Engineer: The target is an MbtH protein from Streptomyces, and the site spans its strands, helices and adjoining loops. The binder is an antibody Fv, numbered sequentially along each chain.

Target: MDENTRYQVLRNDEEQYSLWPADIEVPAGWQPVGKEGTEAECSAYVDEVWTDMRPKSLRERMENAGA

Starting design: VH: QVQLVQSGAEVKKPGASVKVSCKAFGYTFTFSQMHWVRQAPGQGLEWVGWIIILFGFPRYAQKFQGRVTMTRDTSISTAYMELSRLRSDDTAVYYCARKDLGGPGRGESWGQGTMVTVSS VL: DIQMTQSPSSVSASVGDRVTIACQASQYIKNNLNWYQQRPGKAPQLLIYAASTLYSGVPSRFSGSGSGTDFTLTINSLQPEDFATYYCQQRRSLPYTFGGGTKLEIK

The predicted pose of the binder on its target:
């Protein structure tokens, strides 16, 4: 398998997502979600799961303000 | 309303460098990838590389490794591609193309292209 | 590098015709294949990704099929605006190589 084209999906505490090479140490503040594959496979996963792109903290402030 | 606006045409001599800019409008620049693709006159498309915008993390086609640098400035939503030690066969139109992550309505858009001519 | 071979290199067809363009990868790429349309003087535009998924806003007369190494783009009922060059691109491994292109001429 070509290690240079293998990616993983990362998520941060604001429930935002990114792709990252699977063979490189994960950046601080980000955690793997357990999805790995090609760039296209990881992108498709993110498209499916990340439907509200607002940071979690903003989303919660807006919900509290509208209550 | 997504738009990528590239810098203007460049004429360079062999051995020089060129830096092409690509300014993004109408989408979340930070959560995207930027690809660079070139097309020599009358020829097909050639992938040069890409950059994960959030982390400033690039990958390049091996043929350009050591001569190309891809960067971005998130404060002005602009990506850059610099190609050094230019030679005549680098003459091409250089395109930026964004690829977004997440949510409905995201996708792929291309800039208008930047002609780079390398001649003595 | 994965080589992408397109055929034919050019085709002439009439409005209303069905046109099929082939793309073959030198190695297994599963469904990691995009199709692009490039009109003269314009940037390429994505038509199909993941071999068969139509990109948003692309007319339904375009379709893609194939998996592994052999892929096709089909245009059902050719329109005048379909005059363009078509490229496949693999997204399995770096570098993300393109096919050589197929020029479609409308009679």
């Amino acid at each position: 398998m070509d290690e240079n084209t293998r990616y993983q999906v990362l998520r941060n505490d604001e429930e935002q997502y990114s792709l990252w090479p699977a063979d490189i140490e994960v950046p601080a503040g980000w955690q793997p979600v357990g999805k790995e594959g090609t760039e296209a496979e990881c992108s498709a996963y993110v498209d499916e799961v990340w439907t509200d792109m607002r940071p979690k903290s903003l989303r919660e402030r807006m919900e509290n303000a509208g209550a | 309303q997504v738009q990528l606006v590239q810098s203007g045409a460049e004429v360079k001599k062999p051995g020089a460098s060129v830096k092409v800019s690509c300014k993004a409008f109408g989408y979340t620049f930070t959560f995207s990838q930027m690809h660079w693709v070139r097309q020599a006159p009358g020829q097909g498309l050639e992938w040069v590389g890409w950059i994960i915008i959030l982390f400033g993390f690039p990958r390049y086609a091996q043929k350009f490794q050591g001569r190309v640098t891809m960067t971005r400035d998130t404060s002005i939503s602009t990506a850059y591609m610099e190609l050094s030690r230019l030679r005549s066969d680098d003459t091409a139109v250089y395109y930026c193309a964004r690829k977004d992550l997440g949510g409905p309505g995201r996708g792929e858009s291309w800039g208008q292209g930047t002609m780079v001519t390398v001649s003595s | 590098d994965i080589q992408m071979t397109q055929s034919p290199s050019s085709v002439s067809a009439s409005v209303g015709d069905r046109v099929t363009i082939a793309c073959q990868a030198s190695q297994y790429i599963k469904n990691n294949l995009n199709w692009y349309q490039q009109r003269p003087g314009k940037a390429p535009q994505l038509l199909i990704y993941a071999a068969s998924t139509l990109y948003s806003g692309v007319p339904s007369r375009f379709s893609g099929s194939g998996s592994g190494t052999d892929f096709t783009l089909t245009i059902n009922s050719l329109q005048p605006e379909d005059f363009a060059t078509y490229y496949c691109q693999q997204r399995r491994s770096l570098p993300y190589t393109f096919g050589g292109g197929t020029k479609l001429e409308i009679k």

How are mutations assessed?

Analyst: All structures and binding outcomes are computed from models of the complex, not measured. Each candidate is compared with the parent sequence, the best design so far.

Engineer: Heavy Gln33 rests against target Glu39. What does Q33L do?

Analyst: It is predicted to improve binding and is kept. Leucine still touches target Glu39, which gains hydrogen bonds from heavy His35 and light Tyr96. A nonpolar neighbour may leave the carboxylate better placed to meet those donors.

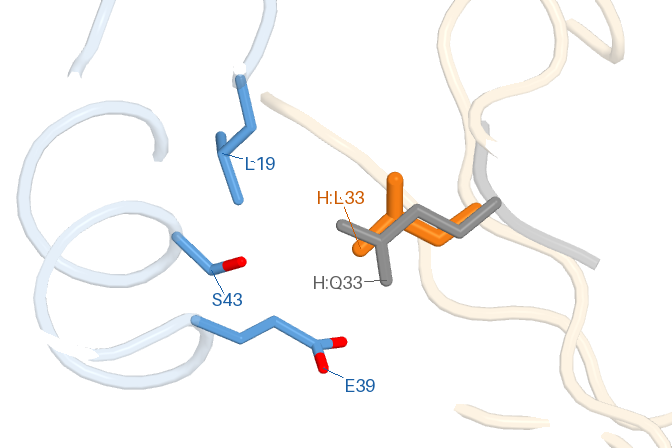
Heavy Q33L, with the old side chain gray, the new one orange, and target Leu19, Glu39 and Ser43 blue. Here and below, any dashes link polar atoms that lie close in one sampled model; some don't hold up in repeat predictions, and the text doesn't count them.

Engineer: What about heavy L101Y with light R92Y? The leucine contacts target Leu19, and the arginine grazes target Thr38.

Analyst: The pair outperforms in silico, and both carry forward. Heavy Tyr101 spreads across target Ser18, Leu19, Val46 and Trp50, while light Tyr92 only brushes the target. The heavy-chain ring plausibly fills a largely hydrophobic patch, though neither mutation is isolated.

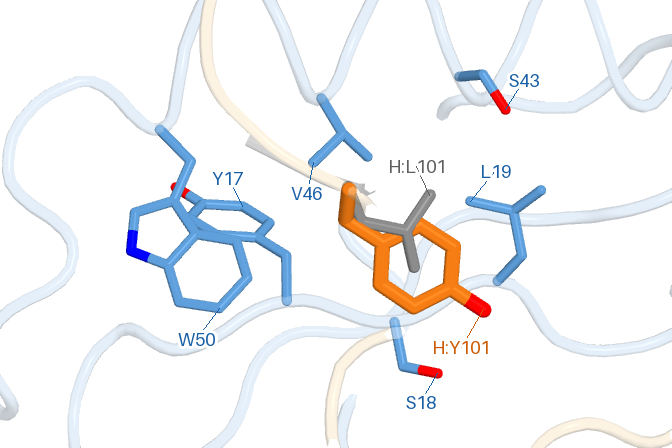
Heavy L101Y beside target Ser18, Leu19, Val46 and Trp50.

Engineer: Light Leu94 lies against target Thr5. How does L94Y fare?

Analyst: Predicted binding is essentially unchanged, so leucine stays. Tyrosine keeps that contact and hydrogen-bonds to target Tyr7, perhaps only repaying the cost of taking its hydroxyl out of water.

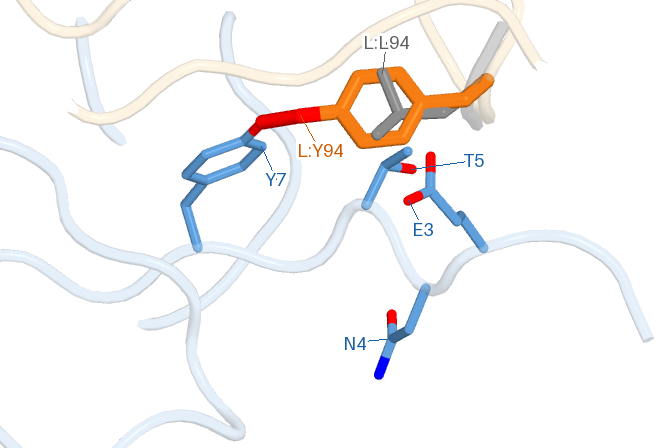
Light L94Y near target Thr5 and Tyr7.

Engineer: Heavy Phe31 touches target Gln16 and Trp50. What happens with F31Y?

Analyst: Predicted binding is reduced, and the mutation is dropped. Tyrosine keeps both contacts and adds a hydrogen bond to target Gln16, but the heavy Gly102 backbone loses its bond to target Asp47. Accommodating the hydroxyl may disturb that neighbouring loop.

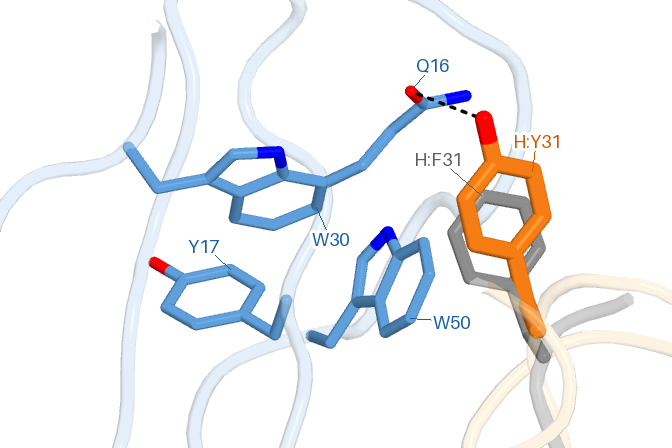
Heavy F31Y with target Gln16 and Trp50.

Engineer: And light Y92F, where the tyrosine skims target Thr5 and Thr38?

Analyst: It performs about equally in silico, and the parent sequence stands. Phenylalanine settles against target Thr38, suggesting that the hydroxyl contributes little here.

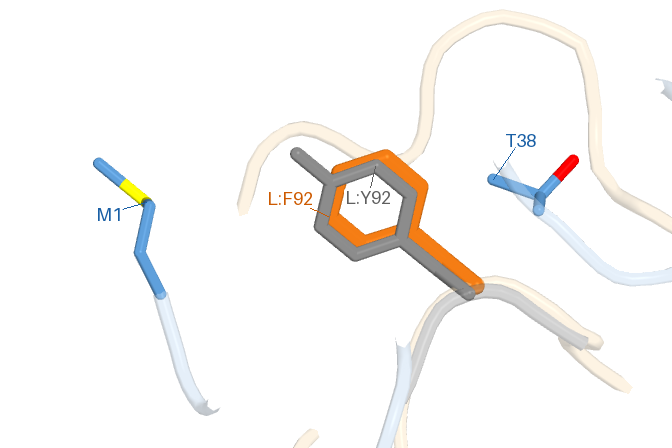
Light Y92F beside target Met1 and Thr38.

Engineer: Heavy Tyr101 covers target Ser18, Leu19, Val46 and Trp50, and light Tyr96 hydrogen-bonds to target Tyr7. What of heavy Y101L with light Y96L?

Analyst: This candidate underperforms in silico and is set aside. The pose shifts, leaving heavy Leu101 on target Met1 and light Leu96 just reaching target Asp2. Hydrogen bonds to target Tyr7 and Glu39 disappear. The rings may together help fix the binder's orientation.

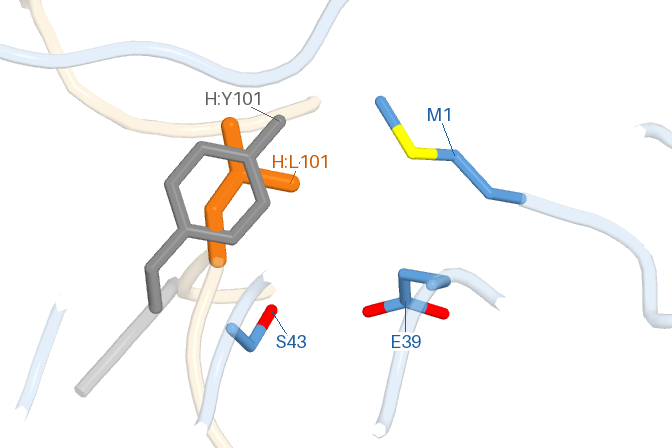
Heavy Y101L with target Met1, Glu39 and Ser43, the old binder laid onto the new pose.

Engineer: Heavy Phe57 sits against target Trp20, Pro21 and Ile24. How does F57V compare?

Analyst: It is predicted to impair binding severely, so phenylalanine stays. Of those three residues, valine reaches only Trp20. It is probably too short to cover this hydrophobic surface.

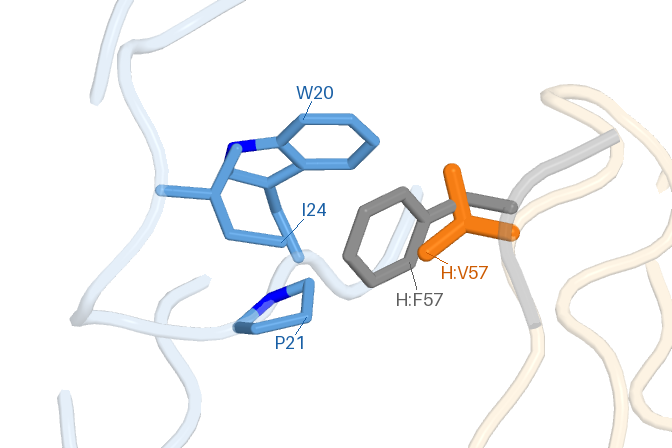
Heavy F57V against target Trp20, Pro21 and Ile24.

Engineer: Heavy Asp100 has no lasting contact with the target. What does D100A do?

Analyst: Predicted binding is improved, and alanine joins the parent sequence. It merely grazes target Asp47, so contacts explain little. Removing a negative charge near that carboxylate may relieve repulsion.

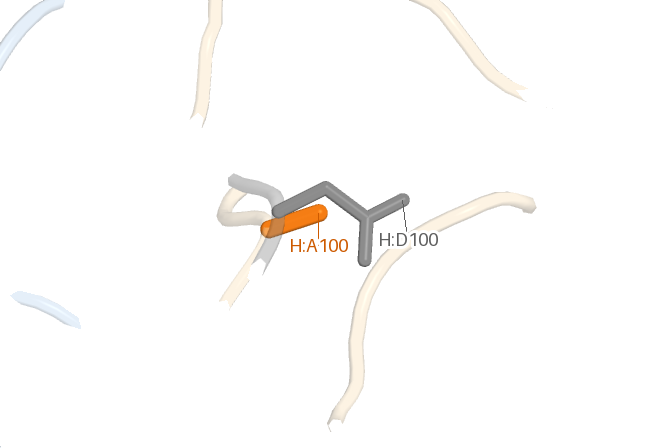
Heavy D100A, with no target residue close enough to be drawn.

Engineer: Consider heavy F31N, I53V, P104G and E108H together. Phe31 contacts target Gln16, Trp50 and Met53, Pro104 brushes target Thr51, and the other two make no consistent contact.

Analyst: The combination underperforms in silico and is not kept. Heavy Asn31 retains target Trp50 and Met53, while the other new residues stay off the target. Heavy Lys99 gains a salt bridge to target Asp47, but light Tyr96 loses its hydrogen bond to target Glu39. No single cause stands out.

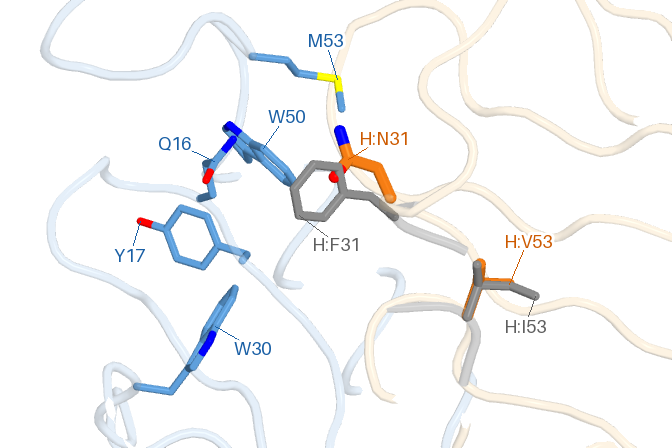
Heavy F31N and I53V with target Gln16, Trp30, Trp50 and Met53.

Engineer: What if heavy F29L accompanies the reversions heavy A100D, heavy Y101L and light Y92R? Heavy Phe29 has no stable contact, heavy Ala100 grazes target Asp47, heavy Tyr101 engages target Ser18, Leu19 and Val46, and light Tyr92 touches target Asn4.

Analyst: Together they are predicted to impair binding, and none is retained. Heavy Leu101 contacts target Leu19 and Ser43 but lacks tyrosine's hydrogen bond to target Ser18, and light Arg92 meets target Met1. Lost ring contacts and the restored negative charge could both contribute.

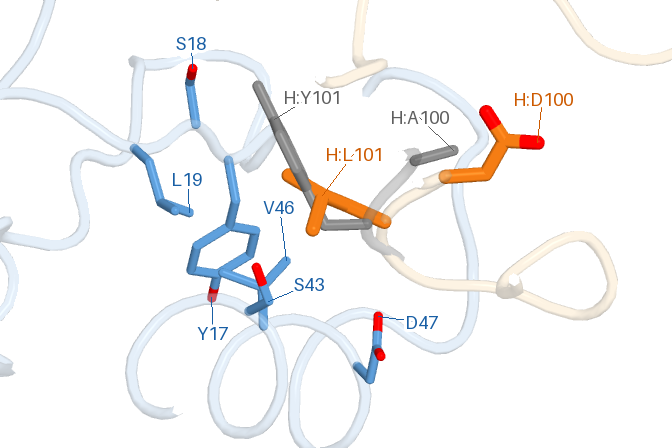
Heavy Y101L and A100D near target Ser18, Leu19, Ser43 and Asp47.

Engineer: How about heavy L33Y, F55W, F57Y and G102N? Leu33 touches target Glu39, Phe55 lies on target Ser18, Trp20, Pro27 and Trp30, Phe57 meets target Trp20 and Pro21, and the Gly102 backbone bonds to target Asp47.

Analyst: Predicted binding is greatly reduced, so the parent sequence holds. Heavy Trp55 keeps its position's partners, but heavy Tyr33 moves to target Leu19, heavy Tyr57 leaves target Trp20, and heavy Asn102 bonds to the target Trp50 backbone. Heavy His35 also loses its bond to target Glu39. Four larger side chains may overcrowd the interface.

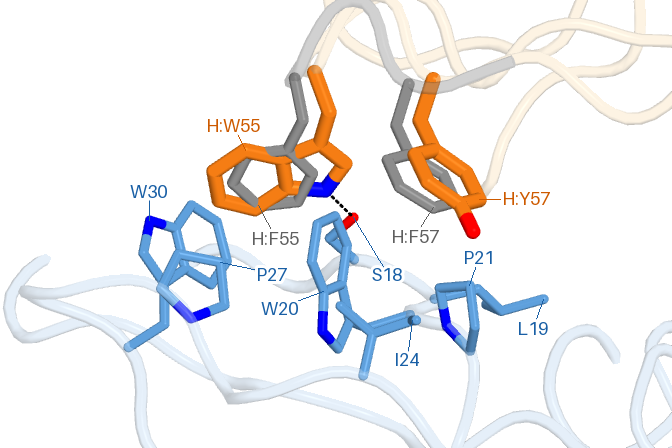
Heavy F55W and F57Y with target Trp20, Pro21, Pro27 and Trp30.

Engineer: What does heavy F31L do alone, given the ring's contacts with target Gln16, Trp50 and Met53?

Analyst: It underperforms by a wide margin in silico and is discarded. Leucine keeps the latter two contacts, but the backbone hydrogen bond between heavy Gly103 and target Trp50 is lost. That indirect change may matter more than the missing ring itself.

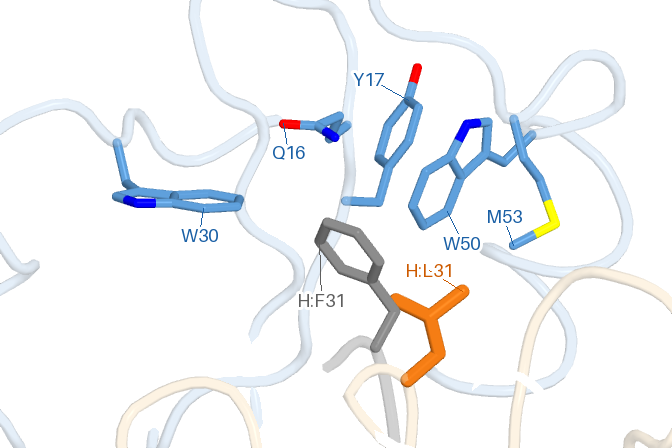
Heavy F31L beside target Gln16, Trp50 and Met53.

Engineer: Take heavy F55Y, R59F and Y101M with light L94I. Heavy Phe55 occupies the patch around target Trp20 and Trp30, and heavy Arg59 forms a salt bridge with target Asp23. Heavy Tyr101 engages target Ser18, Leu19 and Val46, and light Leu94 holds target Thr5.

Analyst: This set is predicted to impair binding sharply and is not adopted. Heavy Tyr55 leaves target Pro27 and Trp30 and bonds to the target Glu25 backbone, and the salt bridge vanishes. Heavy Met101 makes backbone bonds to target Ser18 and Leu19, while light Ile94 keeps only a backbone bond to target Thr5. The new bonds apparently cannot offset the lost packing and charge pairing.

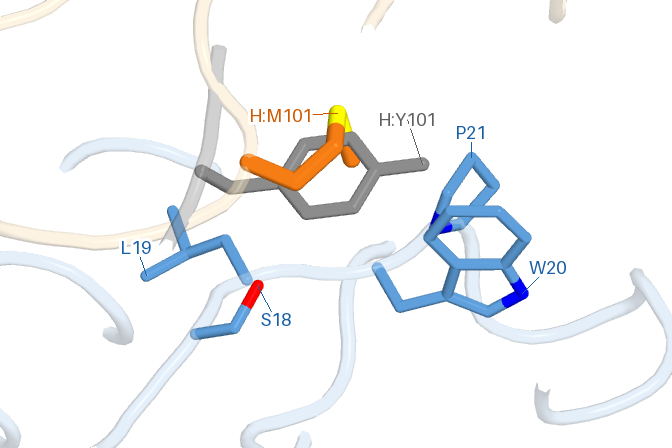
Heavy Y101M with target Ser18, Leu19 and Trp20, the old binder laid onto the new pose.

Engineer: Heavy Gly102 hydrogen-bonds through its backbone to target Asp47. What follows from G102I?

Analyst: Predicted binding is reduced, so glycine remains. Isoleucine reaches target Trp50 and Met53, but the backbone bond goes, and heavy Tyr101 loses target Val46. A branched side chain probably reshapes the loop.

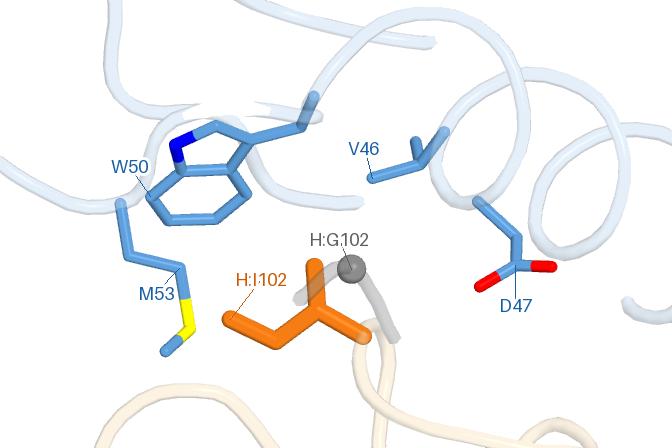
Heavy G102I near target Val46, Asp47, Trp50 and Met53.

Engineer: And heavy G103I with light Y96V? The glycine pairs backbones with target Trp50, and the tyrosine hydrogen-bonds to target Tyr7 and Glu39.

Analyst: In silico the pair underperforms badly, and neither is kept. All those bonds disappear: isoleucine only skims target Asp47, and valine has no regular partner. Either loss could be responsible.

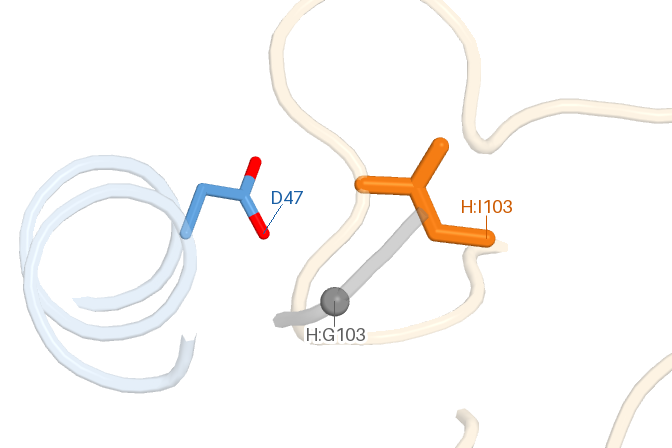
Heavy G103I beside target Asp47, the old binder laid onto the new pose.

Engineer: What about heavy T28S, F31N, P104G and E108D? Thr28 grazes target Met53, Phe31 contacts target Gln16, Trp50 and Met53, Pro104 brushes target Thr51, and Glu108 has no persistent contact.

Analyst: This candidate is predicted to improve binding and becomes the parent sequence. Of the new residues, only heavy Asn31 holds contacts, with target Trp50 and Met53. Light Tyr92 shifts to target Met1, and light Tyr96 loses its bond to target Glu39. The contacts do not explain the gain. F31N and P104G also appear in a candidate that underperforms, so the accompanying mutations seem to matter.

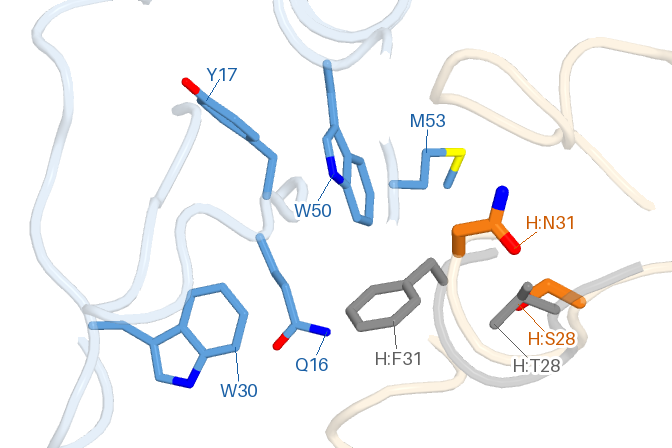
Heavy F31N and T28S with target Gln16, Trp50 and Met53.

Engineer: Which design is best overall?

Analyst: That one, which far outperforms the start in silico. It carries heavy T28S, F31N, Q33L, D100A, L101Y, P104G and E108D, plus light R92Y.

Final design: VH: QVQLVQSGAEVKKPGASVKVSCKAFGYSFTNSLMHWVRQAPGQGLEWVGWIIILFGFPRYAQKFQGRVTMTRDTSISTAYMELSRLRSDDTAVYYCARKAYGGGGRGDSWGQGTMVTVSS VL: DIQMTQSPSSVSASVGDRVTIACQASQYIKNNLNWYQQRPGKAPQLLIYAASTLYSGVPSRFSGSGSGTDFTLTINSLQPEDFATYYCQQRYSLPYTFGGGTKLEIK

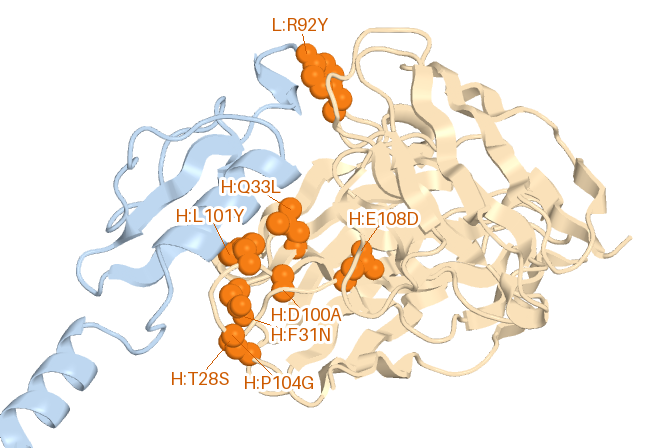
The whole final complex, with the target pale blue, the binder pale orange, and side chains that differ from the start as orange spheres.

Engineer: What does this target want from a binder?

Analyst: The predictions favor aromatic rings on its hydrophobic patches: heavy Phe55 and Phe57 around target Trp20, and heavy Tyr101 over target Leu19 and Val46. Only Phe57 is tested alone. They also favor leucine at heavy 33, alanine over aspartate at heavy 100, and glycines at heavy 102 and 103, whose backbones bond to target Asp47 and Trp50.

Polar partners complete the modelled interface. Heavy His35 and light Arg91 meet target Glu39, and light Tyr96 bonds to target Tyr7. Heavy Arg59, heavy Arg106 and light Lys30 pair with target Asp23, Asp47 and Glu41, respectively.

Light 92 tolerates phenylalanine and light 94 tolerates tyrosine. Heavy 31 is more delicate: tyrosine and leucine reduce predicted binding, and asparagine succeeds only in one combination. The predictions argue against shrinking the central rings, adding bulk at heavy 102 or 103, and gaining a new contact at the expense of those glycines' backbone bonds.